User: How can a nanobody grip a site that mixes greasy side chains with acidic residues and exposed loop backbone? The target is a ChrR-like cupin domain-containing protein from Bacillales.

Target: METENKHKLIKWEEMNWEPGIYENTEMSYLYEDEQGRLCFLVKLHPGSFIPMHDHPRREFAYLIKGDLILNENEVMKEGDFLTAGLAESHDVRTENGALLYVFIDYHVIRQRIVEIETTS

Starting nanobody: QVQLVESGGGMVQPGGSLRLSCAASGFTFGNYPMSWVRRAPGKGPEWVSTISILGSYKDYADSVKGRFTISRDNAKNTLYLQMNSLKPEDTALYYCAKSKGFDIDELDYWGQGTQVTVSS

Computed backbone of the complex, before any changes:
């Protein structure tokens, strides 16, 4: 039985940075597969604020550099790990900037309900 | 201002093929999962397909699996739906829809739709 080595190495200088979802953030998407696993980096520039949000897919975050304030007073420091799932909401602030590694198991939920709003 | 403009609909015979396109503007397209939703005459909205941010993960409603293929081109800000082996029950107004964030079950914007009519 043959085994192929399909590892991927992405060098720092080859990473592509795009504007993130939130103001003053950038994202670099590193890996995504057919099972819905997603890895990316988030660069939060000084003064960034990510508004209160939920996590319908469990998110796993490792703080590479800087610090964050969650909600009003919970401090996440360099080297700390955070995970959040459904109904585990927070907002995020940084005064001095931060660099995060994020992993999301991007699983499609079978019970999908879609409403197209109609205005009366 | 988010804009999603669907095109490529039309009239085809059963067994025919169509390719829908959705041109996106007003947001960073590559940050969001995207979906196709359809509304058949006299029915509510039906989720058709979803594609992950980099296009590696794709999911489909059972009614279209094996016949429809979702794809995206992030460099062109365009979402696609290749529809093969079309059936009369595929007749619907097809909408391109943007996820609010990483939660593909929450759609916050969609276009005016493009009509697909499959007549025997």
């Amino acid at each position: 039985m043959e085994t192929e080595n399909k590892h991927k190495l992405i060098k720092w200088e080859e990473m592509n940075w795009e504007p993130g979802i939130y103001e003053n953030t950038e994202m670099s998407y590193l890996y995504e597969d057919e099972q819905g696993r997603l890895c990316f980096l988030v660069k939060l520039h000084p003064g960034s604020f990510i508004p209160m949000h939920d996590h319908p897919r469990r998110e796993f975050a490792y703080l590479i550099k800087g610090d964050l304030i969650l909600n009003e007073n919970e401090v996440m420091k360099e080297g700390d790990f955070l995970t959040a799932g459904l109904a585990e909401s927070h907002d995020v602030r940084t005064e001095n900037g931060a660099l995060l590694y994020v992993f999301i198991d991007y699983h499609v939920i079978r019970q999908r309900i879609v409403e197209i709003e109609t205005t009366s | 201002q988010v804009q999603l403009v669907e095109s490529g609909g039309g009239m085809v015979q059963p067994g025919g093929s169509l390719r829908l396109s959705c041109a996106a503007s007003g947001f960073t397209f590559g940050n969001y999962p995207m979906s196709w939703v359809r509304r058949a005459p006299g029915k509510g909205p039906e989720w058709v397909s979803t594609i992950s941010i980099l296009g590696s993960y794709k999911d489909y409603a059972d009614s279209v699996k094996g016949r429809f293929t979702i794809s995206r081109d992030n460099a062109k800000n365009t979402l696609y739906l290749q529809m093969n082996s079309l059936k009369p029950e595929d007749t619907a107004l097809y909408y391109c829809a943007k996820s609010k964030g990483f939660d593909i079950d929450e759609l916050d914007y969609w276009g005016q739709g493009t009509q697909v009519t499959v007549s025997s």

Reply: It has to cover the nonpolar surface while giving buried polar groups hydrogen-bond partners. Initially, its CDR2 loop surrounds target Glu32, CDR1 meets target Pro19, Ile21 and Tyr29, and CDR3 lies against target Phe40 and Tyr106. Numbering is sequential along each chain, with no antibody scheme.

All structures and binding effects here are computed, and none of these binders has been made or assayed. Each variant is compared with the reference, the best design so far.

User: Is Y32E with Y57N expected to enhance or reduce affinity?

Reply: It is expected to reduce it greatly. In the reference, binder Tyr32 rests on target Ile21, while binder Tyr57 lies along target Glu34 to Gly36 and hydrogen-bonds to the Val108 backbone. The variant has no reliable modelled placement. Losing both rings may remove useful packing, but their effects cannot be separated.

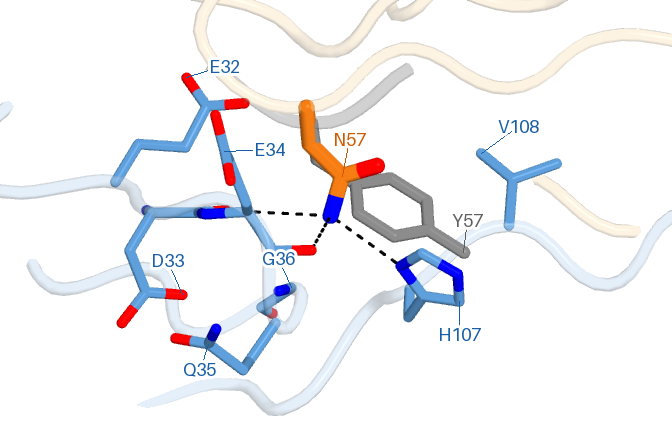
Y57N near target Glu34, Gln35 and Val108, with the old side chain gray, the new one orange and target residues blue. Only one of the repeated predictions is pictured each time, with dashes for its possible hydrogen bonds; the text follows the consensus of the predictions, so the two can differ.

User: Should I expect Y32E with Y57F to boost binding?

Reply: No, expect a steep decline. Again no dependable binding geometry emerges. Keeping a ring at binder position 57 is not enough, which casts suspicion on the shared glutamate, a charge introduced beside the target's nonpolar Ile21.

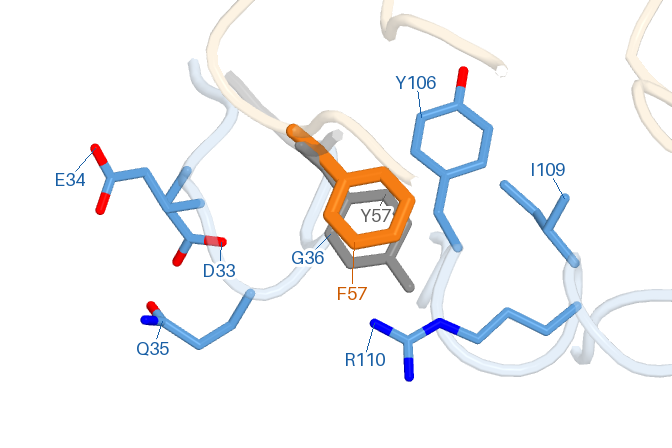
Y57F near target Glu34, Gln35 and Gly36.

User: What do Y32E and G55E do to the strength of the complex?

Reply: They are predicted to weaken it severely. Binder Gly55 normally bonds through its backbone to target Glu32, where another carboxylate could be repelled, though the variant's placement is too uncertain to tell. Y32E is common to these poor results but is not isolated.

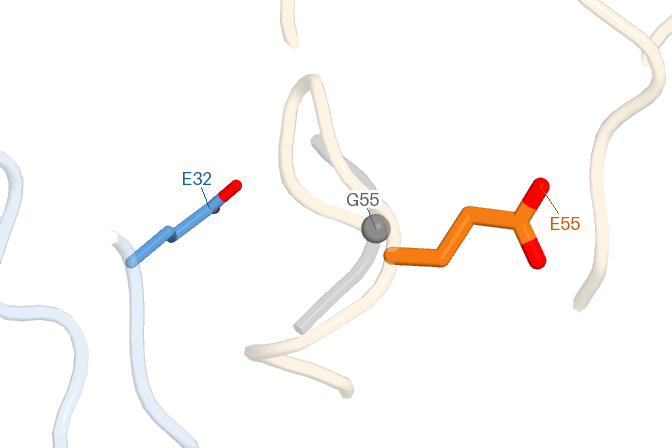
G55E beside target Glu32.

User: What happens to binding if we go with I104L?

Reply: Predicted binding is roughly unchanged. This CDR3 residue still touches target Tyr106 but gives up target Val108 and a backbone hydrogen bond to target Arg112. Binder Tyr57 and Asp59 also stop packing against Val108, while binder Trp110 reaches target Thr118. The lost contacts appear dispensable or compensated, and the starting design stays the reference.

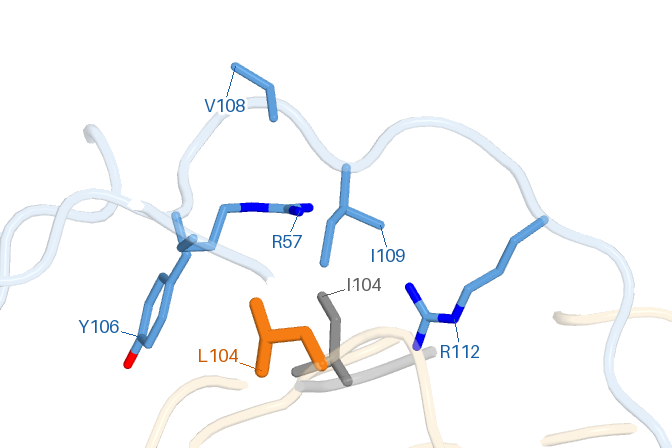
I104L among target Tyr106, Val108 and Arg112.

User: Is I53M expected to be affinity-enhancing or affinity-reducing?

Reply: Expected to be reducing. Methionine in CDR2 keeps target Tyr29 and reaches target Leu38, but its backbone no longer bonds to target Glu32. Binder Ser56 and Tyr57 also lose bonds to target backbone, although binder Phe102 gains one to target Tyr106. The longer side chain may unseat CDR2.

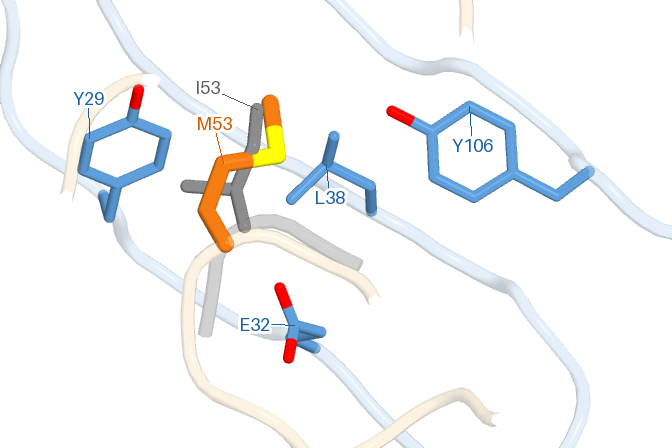
I53M near target Tyr29, Glu32 and Leu38.

User: Should I expect a boost from S56T with L107R?

Reply: No, expect a decline. Binder Ser56 is closely hydrogen-bonded to target Glu32, whereas binder Leu107 in CDR3 has no lasting target contact. Threonine's branch might crowd the CDR2 turn, or arginine might disturb CDR3, but without a trustworthy model of this complex the cause stays open.

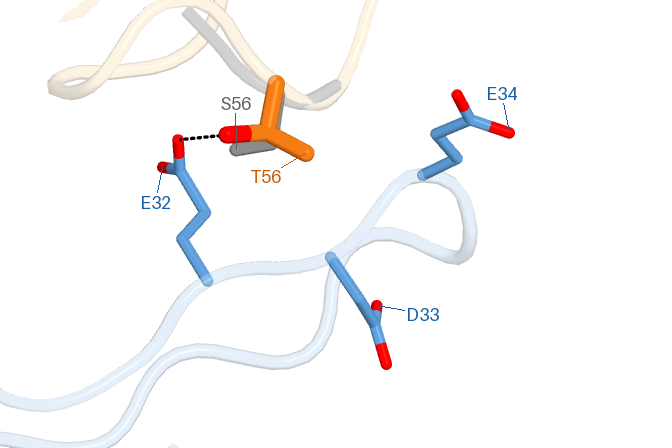
S56T beside target Glu32, Asp33 and Glu34.

User: What do S56H and D105I do to the strength of the complex?

Reply: Nothing notable is predicted, so neither is kept. Histidine retains the backbone bond to target Glu32 but loses serine's other hydrogen bonds. In CDR3, isoleucine trades a salt bridge with target Arg112 for packing against that residue and target Ile109. The gains may offset the losses.

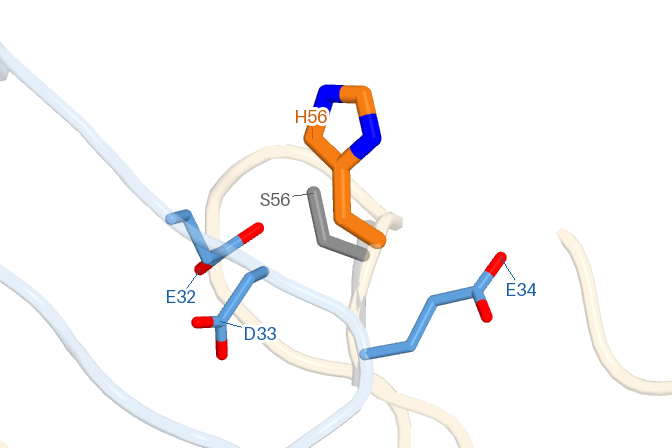
S56H beside target Glu32, Asp33 and Glu34.

User: What happens to binding with S56A and Y57R?

Reply: It is predicted to improve, and this variant becomes the reference. Binder Ala56 keeps the backbone bond to target Glu32, again suggesting that the serine hydroxyl is optional. Binder Arg57 lies against target Glu34 and Gly36, and bonds to the target backbone at Gln35 instead of Val108. A positive charge plausibly suits this acidic loop, though neither substitution can be credited alone.

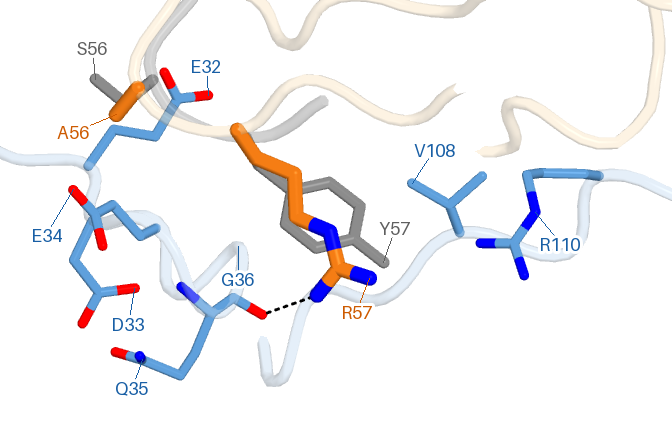
Y57R and S56A along target Glu32 to Gly36.

User: Would G30I be expected to raise or lower affinity?

Reply: It is expected to raise it, so it carries forward. Glycine in CDR1 only grazes target Tyr29, while isoleucine settles against both Tyr29 and target Glu18. It probably fills unused space at the interface, although the binder also shifts, so the benefit may not be purely local.

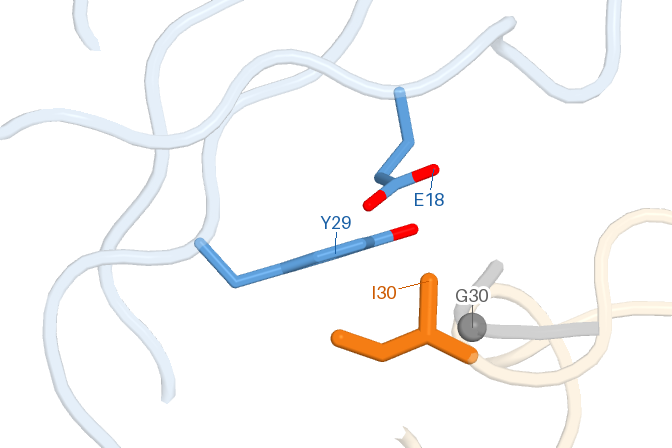
G30I with target Glu18 and Tyr29.

User: Should I expect T28P with Y109P to boost binding?

Reply: No, expect a large decline. Binder position 28 in CDR1 loses its faint touch on target Glu18 and Pro19, and binder position 109 in CDR3 has no persistent contact before or after. The binder moves, and its Arg57 switches backbone partners from target Glu34 to Tyr106. These contacts hardly explain the drop; the prolines may distort their loops.

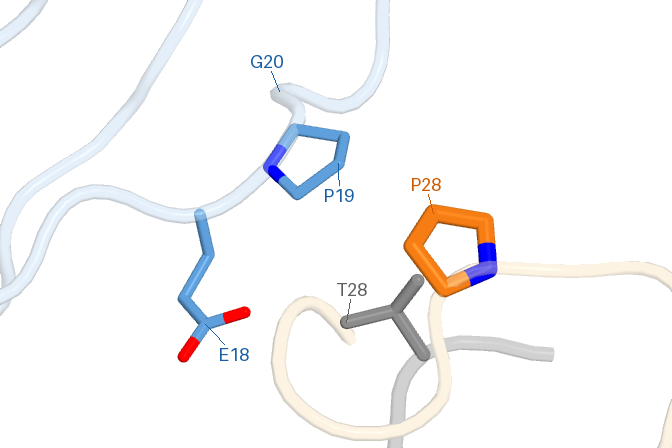
T28P near target Glu18, Pro19 and Gly20.

User: What does P33W do to the strength of the complex?

Reply: It strengthens the modelled complex and joins the reference. Proline in CDR1 touches target Tyr106, while tryptophan's broad ring spans target Tyr106 and Ile109, probably burying more nonpolar surface. Nearby, binder Arg57 moves its hydrogen bond from the backbone of target Glu34 to that of His107, and binder Asp105 gains one to the target Arg110 backbone. Binder Phe102 loses contact with target Ile104.

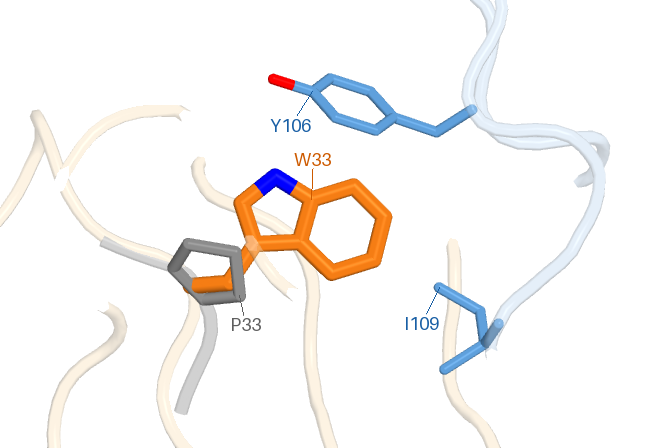
P33W with target Tyr106 and Ile109.

User: What happens to binding if we go with I53L?

Reply: Nothing much is predicted, so isoleucine stays. Both residues contact target Tyr29 and Leu38 and keep the backbone bond to target Glu32. Set beside the earlier methionine, this suggests that the side chain can vary provided that bond survives.

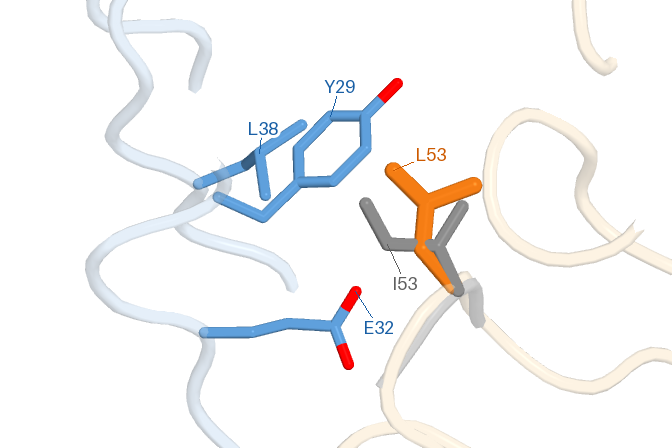
I53L near target Tyr29, Glu32 and Leu38.

User: Are N31W and D105W together expected to enhance or reduce affinity?

Reply: They are expected to reduce it sharply. Binder Trp31 keeps the bond to the target Pro19 backbone and reaches target Met27 and Phe40, but loses asparagine's hydrogen bond to target Tyr29. Binder Ile53 loses Tyr29 too. Binder Trp105 touches target Val108 and Arg110 at the cost of a salt bridge to target Arg57 and the bond to the Arg110 backbone. Added bulk apparently cannot replace these polar pairings, though either substitution could dominate.

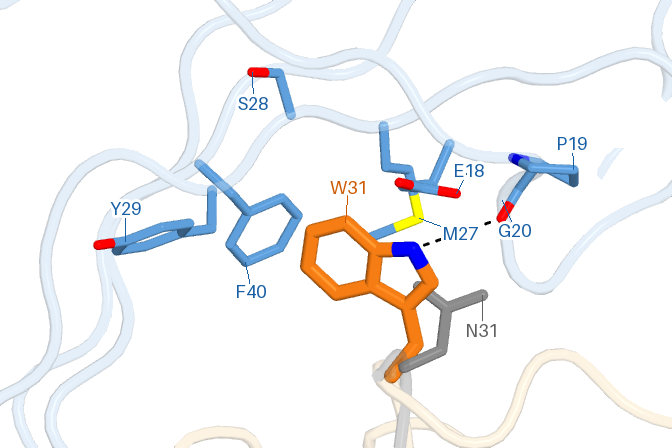
N31W among target Pro19, Met27, Tyr29 and Phe40.

User: Should I expect Y109F to boost binding?

Reply: No, expect no real change, and tyrosine stays. Neither ring at this CDR3 position holds a steady target contact, so the hydroxyl probably contributes little. Framework Trp110 loses its contact with target Ile116 without evident cost.

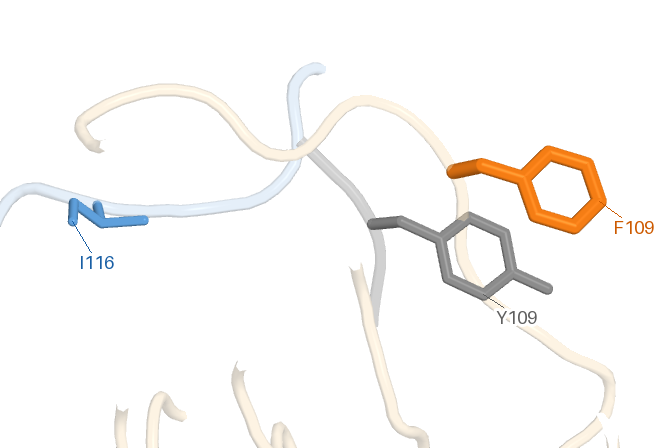
Y109F with target Ile116.

User: What do F102M and I104P do to the strength of the complex?

Reply: They are predicted to strengthen it, and both carry forward. Binder Met102 gives up target Met27 but keeps target Ile21, Phe40 and the backbone bond to Tyr106. Binder Pro104 keeps target Tyr106 and adds target Ile109. Flexible methionine may fit the hydrophobic patch while proline steadies CDR3, but their separate contributions are unknown.

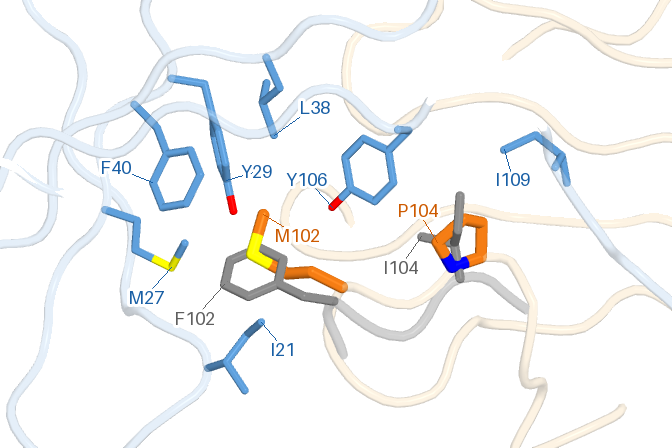
F102M and I104P among target Ile21, Phe40, Tyr106 and Ile109.

User: What happens to binding with Y109F on this new reference?

Reply: Predicted binding is again about the same, so the reference stands. The position still makes no sustained target contact. This time framework Trp47 loses target Ile113, another contact that seems to matter little.

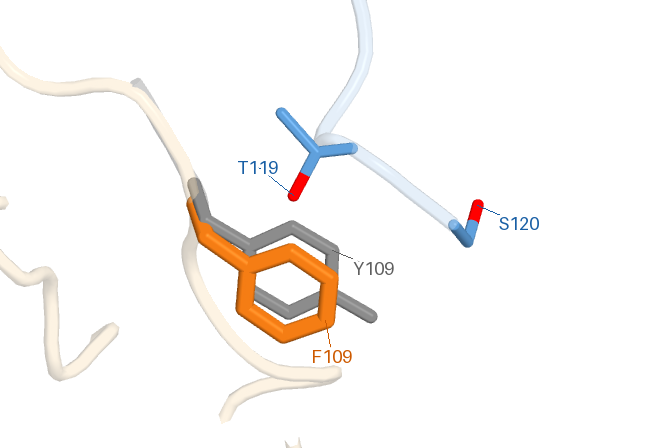
Y109F with target Thr119 and Ser120.

User: Is P104L expected to be affinity-enhancing or affinity-reducing?

Reply: Expected to be reducing, so proline stays. Leucine holds target Ile109 but loses target Tyr106. In the earlier, neutral I104L variant, leucine keeps Tyr106, so the cost here may come from losing that contact, proline's rigidity, or both.

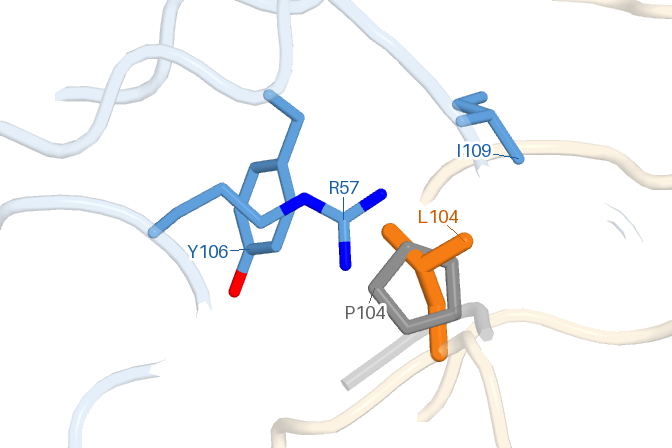
P104L near target Arg57, Tyr106 and Ile109.

User: Which design is best overall, and what does this target want from a binder?

Reply: The best carries G30I, P33W, S56A, Y57R, F102M and I104P. It is predicted to bind far better than the start, with a confidently modelled interface.

Final nanobody: QVQLVESGGGMVQPGGSLRLSCAASGFTFINYWMSWVRRAPGKGPEWVSTISILGARKDYADSVKGRFTISRDNAKNTLYLQMNSLKPEDTALYYCAKSKGMDPDELDYWGQGTQVTVSS

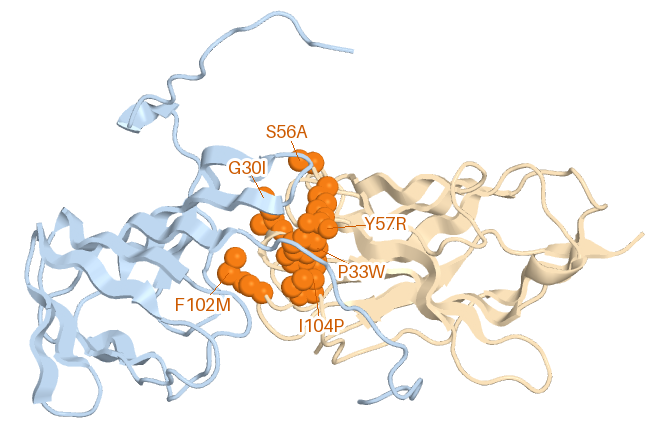
The whole final complex, with the target pale blue, the binder pale orange and side chains that differ from the start as orange spheres.

The predictions favor a CDR2 whose backbone, from binder positions 53 to 56, wraps target Glu32 in hydrogen bonds, helped by binder Ser52. Isoleucine or leucine suits position 53, and a small alanine at 56 paired with arginine at 57 suits the target's acidic loop.

Around that anchor they favor well-fitted nonpolar side chains: binder Ile30 on target Tyr29, binder Tyr32 and Met102 on target Ile21, and binder Trp33 and Pro104 across target Tyr106 and Ile109. They also favor keeping binder Asn31 and Asp105 as compact polar partners for target Tyr29 and Arg57.

On the binder, they disfavor methionine at 53 and replacing Pro104 with leucine. With the blame less certain, they also argue against combinations containing glutamate at 32, threonine at 56 with arginine at 107, prolines at 28 and 109, and tryptophans at 31 and 105. Extra packing appears most useful when it leaves the central hydrogen bonds intact.